Side-chain replacements in a minibinder against a bacterial NIPSNAP domain

A tryptophan on a helix of the target, a bacterial NIPSNAP domain-containing protein, is the landmark of this site, and both helices of a 70-residue minibinder lie against it. Every structure here is computed, and every binding outcome is inferred from those models rather than measured.

Target sequence: MGSDPLIYIVDEMVAPPGQGRAFLDLYLREYVPGARERGLELDRVLVSPPVWLDGQPNTITVSWTVRGAEQWWRQRLGASRDPEVAAWWGRADDVLISRRRTTSCEYEDVEALGDV

Starting binder: GKKNLSGAEREENERIIAVLKVIYRAASERLWRIYEDERDPDQERKNRKIERLLNLMIAIKEFKEELEAQ

Here is the predicted structure of the unmutated complex.
Amino acid sequence: MGSDPLIYIVDEMVAPPGQGRAFLDLYLREYVPGARERGLELDRVLVSPPVWLDGQPNTITVSWTVRGAEQWWRQRLGASRDPEVAAWWGRADDVLISRRRTTSCEYEDVEALGDV
Amino acid sequence: GKKNLSGAEREENERIIAVLKVIYRAASERLWRIYEDERDPDQERKNRKIERLLNLMIAIKEFKEELEAQ
């Protein structure tokens, strides 16, 4: 009977050679505030390898959380209908080599997320 | 109401709640399938389906809470 289970949203983003730090700065400035306003909580920002590369790509992984299925779906609909979110990802896709988003929960929470 | 329920009334509420939980889970599973279906490029159609199912899930939760508060 604790709080609703956490849902993790993970963006894995591969920046072009030498552009990892610049892309992360852009992400933090232009995407993060809107995501927070929609109710996402920034969990982790990870850089792989753990050094900024000049001649090779860095992979930047950003993990977010939201508590409970209802809050997840409300923010998902809001983001999907927000043209500024679409514009951001358009700009990001013009820069990034690739990106992937996954949506997950803890193994033990799978049943609870579909329960009321 | 805040009245105490009879045993029979409490049993009826428990049966209704059990059915609500089944519908809620089915709706949740359907939402994830719609969201994850990369074959449908029409995002507005997907948004409408998601919104309808989410509204159903919210209504189920509210009704369940009403029954539990009796």
């Amino acid at each position: 009977m604790g709080s609703d289970p956490l849902i993790y949203i993970v963006d894995e983003m591969v920046a072009p050679p030498g552009q990892g730090r610049a892309f992360l700065d852009l992400y933090l400035r232009e995407y993060v505030p809107g995501a927070r306003e929609r109710g996402l909580e920034l969990d982790r920002v990870l850089v792989s390898p753990p050094v900024w590369l000049d001649g090779q790509p860095n992979t930047i992984t950003v993990s977010w959380t939201v508590r409970g299925a209802e809050q997840w779906w409300r923010q998902r609909l809001g983001a999907s209908r927000d043209p500024e979110v679409a514009a951001w990802w358009g700009r990001a896709d013009d820069v990034l080599i690739s990106r992937r988003r996954t949506t997950s929960c803890e193994y033990e929470d799978v049943e609870a997320l579909g329960d009321v | 109401g805040k009245k105490n329920l009879s045993g029979a009334e409490r049993e009826e509420n428990e049966r209704i709640i059990a059915v609500l939980k089944v519908i809620y889970r089915a709706a949740s599973e359907r939402l994830w399938r719609i969201y994850e279906d990369e074959r449908d490029p029409d995002q507005e159609r997907k948004n409408r389906k998601i919104e309808r199912l989410l509204n159903l899930m919210i209504a189920i939760k509210e009704f369940k809470e009403e029954l539990e508060a009796q």

That tryptophan is target W73. Its helical neighbours include E70, W72, R76, L77, S80 and R81, with T103 on a nearby strand, and the target's C-terminal stretch, E111 to V116, offers a second patch. Each mutant is built on and compared with the template, meaning the best design so far. Replacements are always in the binder.

1. If N47D is made, binding to the target is likely to be comparable. On helix 2, aspartate rests against target L77 and hydrogen bonds to target S80, just as the similarly shaped asparagine does. Binder Q43 loses its own hydrogen bond to that serine at no apparent cost. The starting binder remains the template.

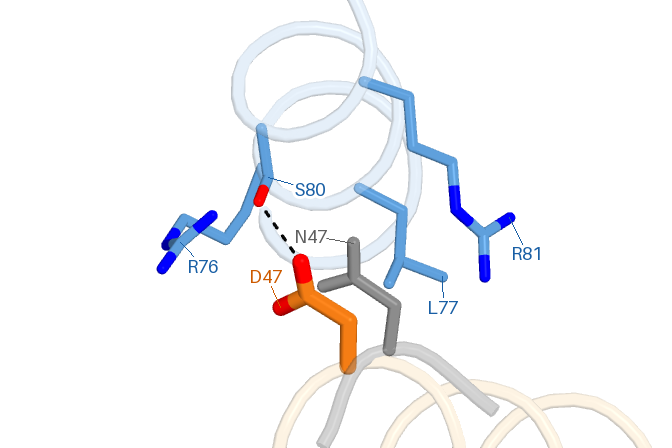
N47D near target R76, L77, S80 and R81, with the old side chain gray, the new one orange and target residues blue. Here and below, any dashes link polar atoms that lie close in one sampled model; a bond that most other predictions lack is treated as absent in the text.

2. Mutant Y35F+N47D is classified as affinity-neutral in the prediction. On helix 1, phenylalanine keeps the tyrosine's contacts with target W72, W73 and R76, while binder D47 behaves as before. The tyrosine hydroxyl therefore seems dispensable, but neither replacement is kept.

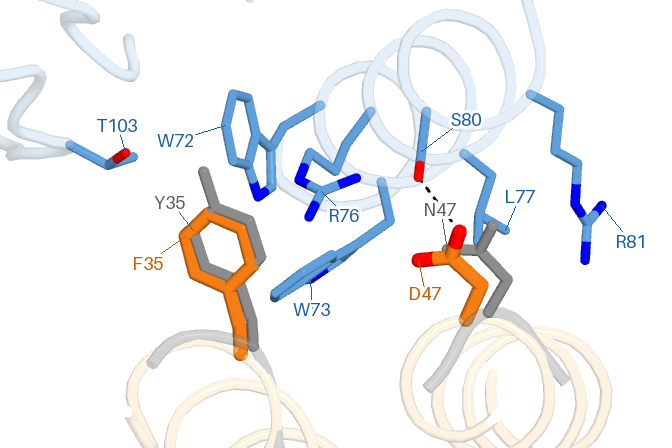
Y35F+N47D with target W72, W73, R76, L77 and S80.

3. With Y24T+I58Q, the binder is predicted to hold the target far less strongly. Binder Y24, on helix 1, lies across target G114, D115 and V116, whereas the short threonine reaches only V116. On helix 2, glutamine largely gives up the isoleucine's contact with target E70, and binder K61 and K64 come away from target V116. Poorer coverage of the target's tail is a plausible cause, but the two replacements cannot be separated.

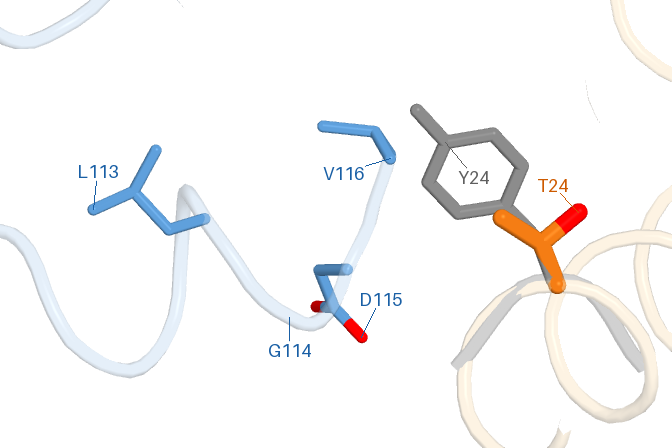
Y24T beside target L113, G114, D115 and V116.

4. If L31A is made, binding is likely to be better. Leucine and alanine both touch target W73 from helix 1, and the only other change is the loss of the hydrogen bond from binder Q43 to target S80, so the contacts do not explain the gain. This mutant becomes the template.

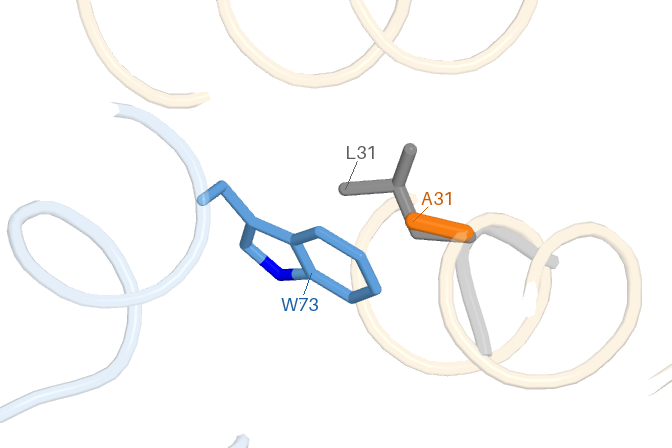
L31A next to target W73.

5. For Y35Q, the computed classification is affinity-reducing. Glutamine still meets target W73 and hydrogen bonds to target R76, but the ring's packing against target W72 and R76 is gone. New links from binder R25 to target D115 and from binder N47 to target R76 do not make up for it. This spot appears to prefer a broad aromatic face to a flexible amide.

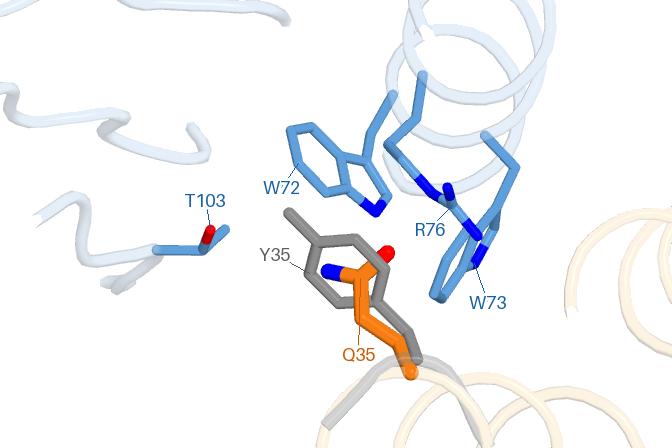
Y35Q among target W72, W73, R76 and T103.

6. Edited by W32I, the binder is expected to bind less strongly. The helix 1 tryptophan spans target W72, W73 and T103, while isoleucine only grazes W73. Binder K21 also loses its hydrogen bond to the backbone of target V116. Being hydrophobic is probably not enough here without the reach of the indole ring.

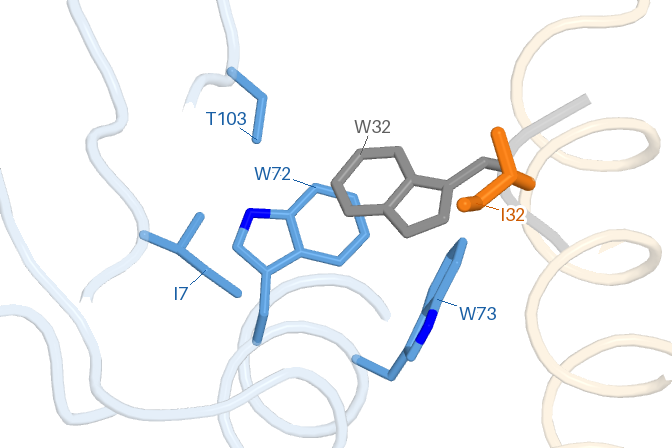
W32I with target I7, W72, W73 and T103.

7. If I58V is made, binding will probably be much the same. Valine is a carbon shorter but still sits against target E70, so the extra carbon seems to add little. The template keeps I58.

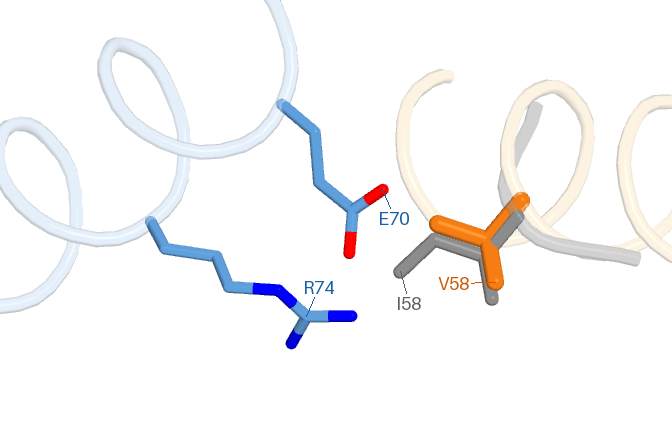
I58V near target E70 and R74.

8. Mutant W32M+I50F is predicted to be strongly affinity-reducing. Methionine retains just a trace of the tryptophan's packing, at target W73. On helix 2, phenylalanine keeps the isoleucine's contact with target W73 but drops target L77. Binder K21 again loses its hydrogen bond, and new contacts from binder M57 to target W73 and binder R25 to target D115 do not compensate. Losing the indole likely matters, as with W32I, though I50F may share the blame.

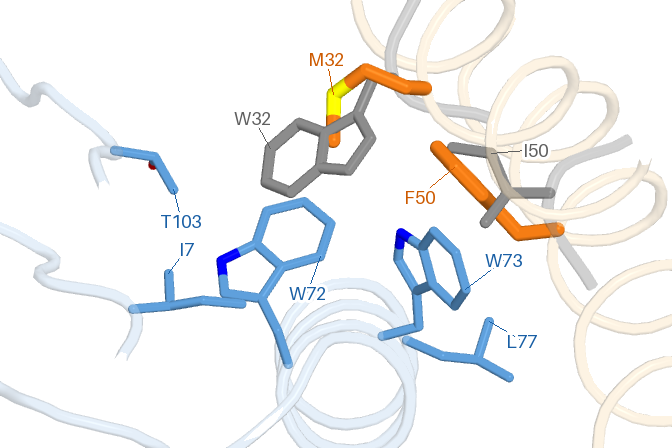
W32M+I50F with target I7, W72, W73, L77 and T103.

9. With A31M, the binder is predicted to bind about as strongly. Methionine touches target W73 as alanine does. Since a long side chain is tolerated, small size alone cannot explain alanine's advantage over leucine, whose branched shape may simply fit less comfortably. A31 stays.

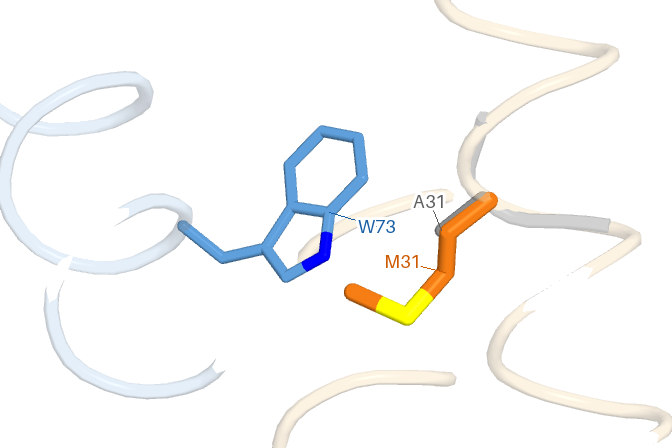
A31M next to target W73.

10. If Y35L+K61V is made, binding is likely to be poorer. Leucine holds target W73 but misses W72 and R76. On helix 2, valine still touches target V116 but cannot form the salt bridge that the template's K61 makes with target E70. The binder's K21 hydrogen bond and its L54 contact with target E70 also disappear. The lost ring echoes Y35Q, but either replacement could be responsible.

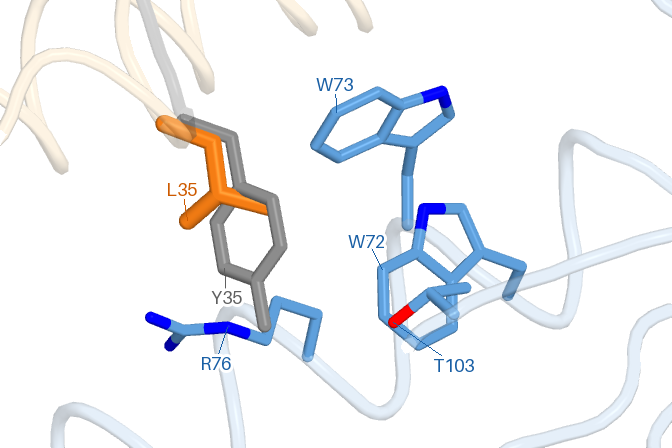
Y35L among target W72, W73, R76 and T103.

11. Mutant R25K+N47D comes out as affinity-neutral in the modelling. On helix 1, R25 forms a salt bridge with target E111, hydrogen bonds to its backbone and leans on target G114. Lysine merely brushes G114, while binder D47 preserves the asparagine's contacts. The arginine's polar links thus seem to contribute less than their appearance suggests. The template is unchanged.

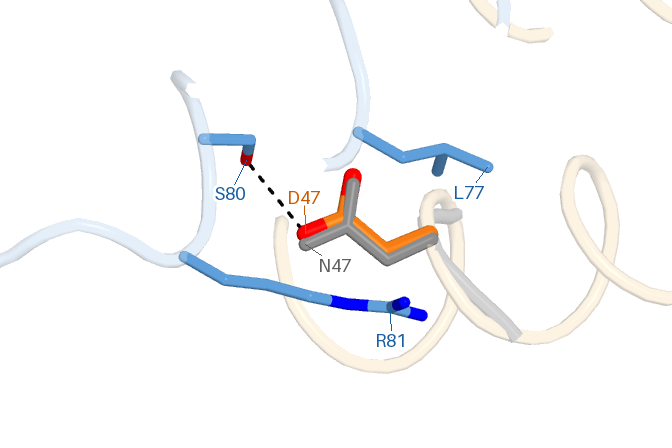
N47D beside target L77, S80 and R81.

12. Given Y35F alone, the binder is expected to bind just as strongly. The ring still lies against target W72, W73 and R76. Set beside the glutamine and leucine mutants, this suggests that the aromatic ring is the useful part of Y35, which the template retains.

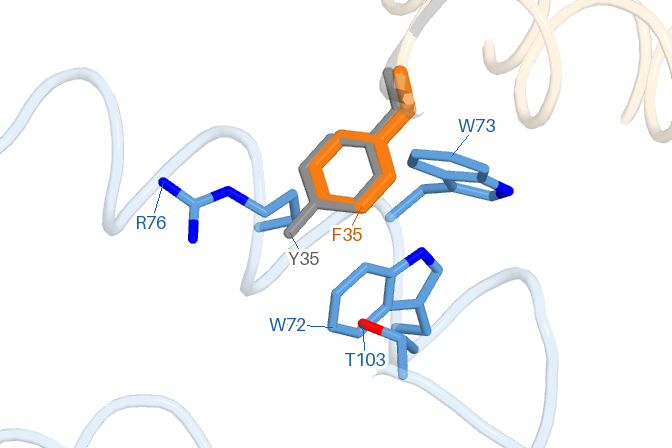
Y35F among target W72, W73, R76 and T103.

13. If R25K+W32F is made, binding is likely to be far poorer. Lysine keeps only the salt bridge to target E111, and phenylalanine contacts target W72 and W73 but falls short of T103. Because R25K is tolerated in mutant 11, suspicion falls on the smaller ring, although W32F is not tested alone and the pairing could matter.

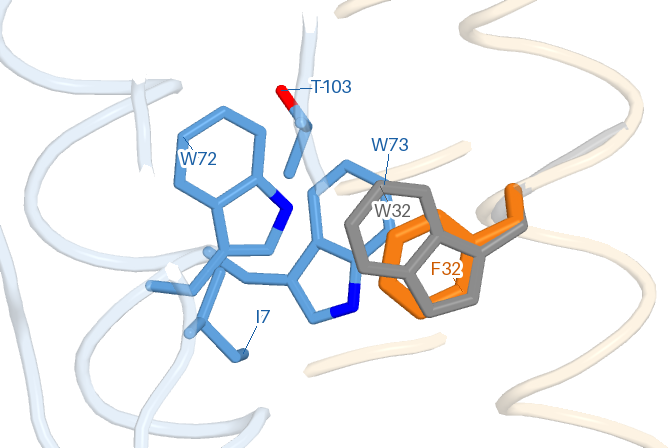
W32F with target I7, W72, W73 and T103.

14. For R48W, the predicted classification is affinity-neutral. Arginine and tryptophan alike only skim target R81 from this helix 2 position. A large aromatic group presumably gains nothing where it has so little surface to cover, and it is not kept.

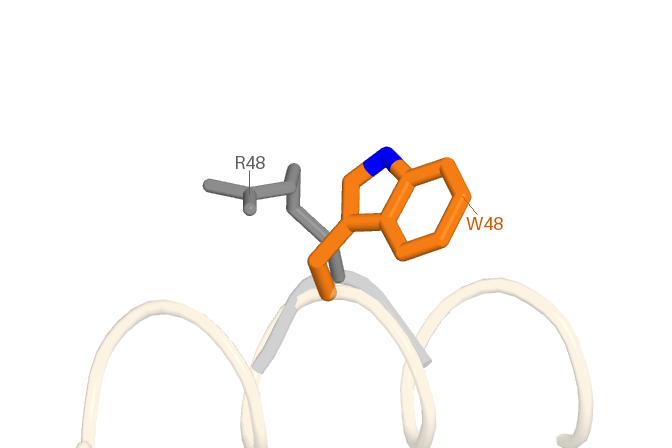
R48W, with no target residue close enough to be drawn.

15. With K61R, the binder is predicted to bind more strongly. Arginine keeps the salt bridge to target E70 and the contact with target V116, and now also packs against E70. Binder Y24 gains a hydrogen bond to that glutamate as binder I58 loses touch with it. The broad guanidinium group may organize this corner better, despite the nearby positive charge of target R74. K61R joins L31A in the template.

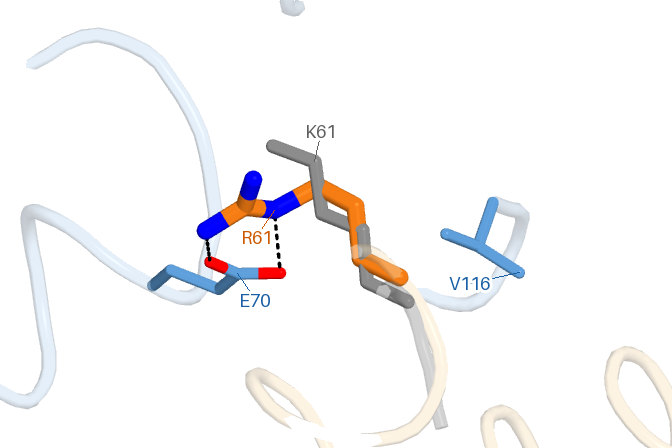
K61R with target E70 and V116.

16. If A31S+Y35F is made, binding is likely to be comparable. Serine still touches target W73, phenylalanine keeps the ring's usual partners, and binder E44 picks up a salt bridge to target R81 without evident net benefit. Position 31 seems to accept a small polar group, but the template stays as it is.

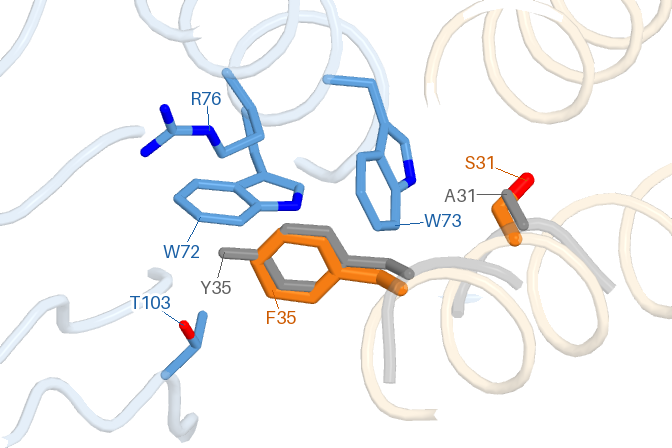
A31S+Y35F near target W72, W73, R76 and T103.

17. Mutant E62K is computed to be affinity-neutral. Neither glutamate nor lysine makes lasting contact with the target from this helix 2 position, which may be why reversing the charge has so little effect. The template does not change.

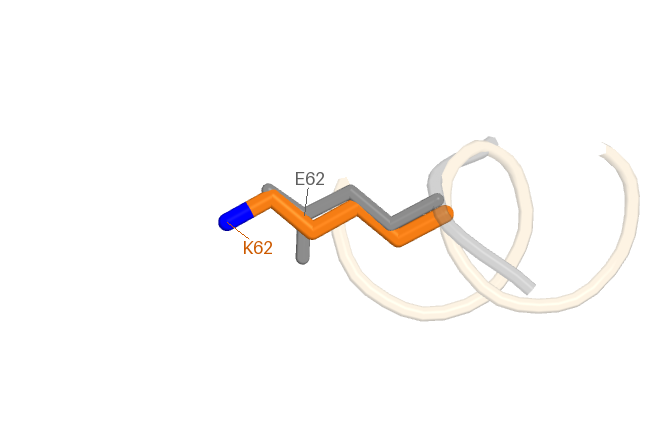
E62K, with no target residue near enough to show.

18. Edited by E12M+E62K, the binder is expected to bind more strongly. Neither position 12, on helix 1, nor position 62 steadily touches the target before or after, so the contacts offer no explanation. Since E62K alone is neutral, the gain points to E12M, by itself or with the lysine, perhaps through the binder's own fold or overall charge. Both replacements enter the template.

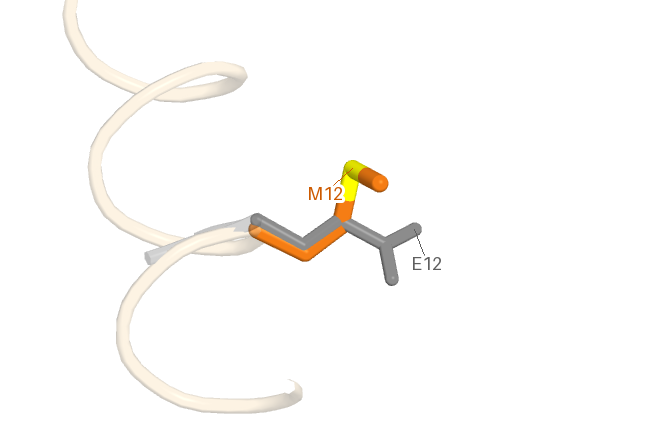
E12M, with no target residue within drawing range.

19. If E51K+L54K is made, binding is likely to be poorer. On helix 2, K51 keeps the contact with target L77 but loses the glutamate's salt bridge to target R81. Binder L54 packs against target E70, W73 and R74, whereas lysine meets target W73 and L77. A new hydrogen bond from binder E36 to target T103 does not rescue the pair. Added positive charge probably suits this arginine-rich, partly hydrophobic surface badly, though each replacement's share is unknown.

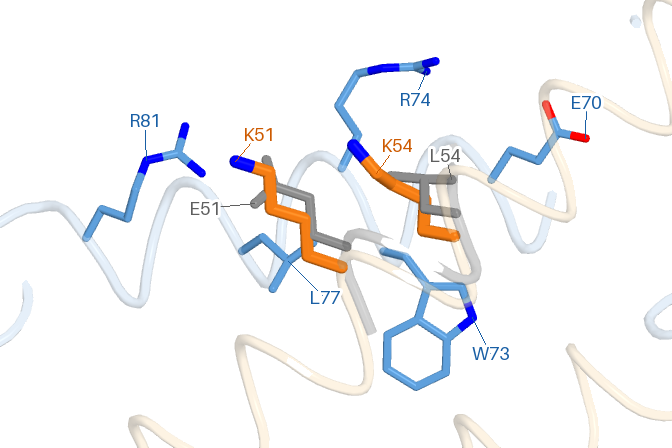
E51K+L54K with target E70, W73, R74, L77 and R81.

The best design overall is mutant 18, which carries E12M+L31A+K61R+E62K. It is predicted to bind far better than the starting binder, and its interface is modelled with confidence.

Final binder: GKKNLSGAEREMNERIIAVLKVIYRAASERAWRIYEDERDPDQERKNRKIERLLNLMIAIRKFKEELEAQ

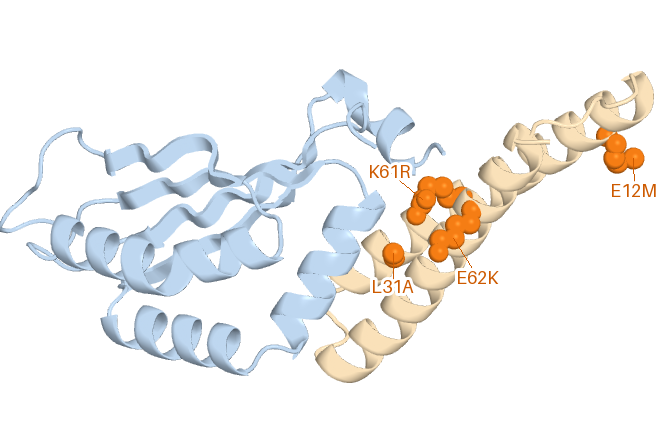
The whole final complex, with the target pale blue, the binder pale orange and the side chains of E12M+L31A+K61R+E62K as orange spheres.

What the predictions favor most clearly is aromatic packing against target W72 and W73. That means tryptophan at binder position 32, where it also reaches target T103, and tyrosine or phenylalanine at 35. Alanine is preferred to leucine at 31, with methionine and serine also tolerated. Binder I50 and L54 complete the hydrophobic cover of target W73, and binder E51 pairs with target R81, although these positions are only changed in double mutants.

Around target E70 and the C-terminal tail, the predictions favor arginine at binder position 61 and, less certainly, tyrosine at 24. Conservative replacements at binder positions 25, 47 and 58 can be tolerated, and E12M+E62K is favored away from the interface. Avoid shrinking W32, removing the ring at 35, combining Y24T with I58Q, or putting lysines at both 51 and 54. In these models, new polar contacts elsewhere do not repay the loss of aromatic packing.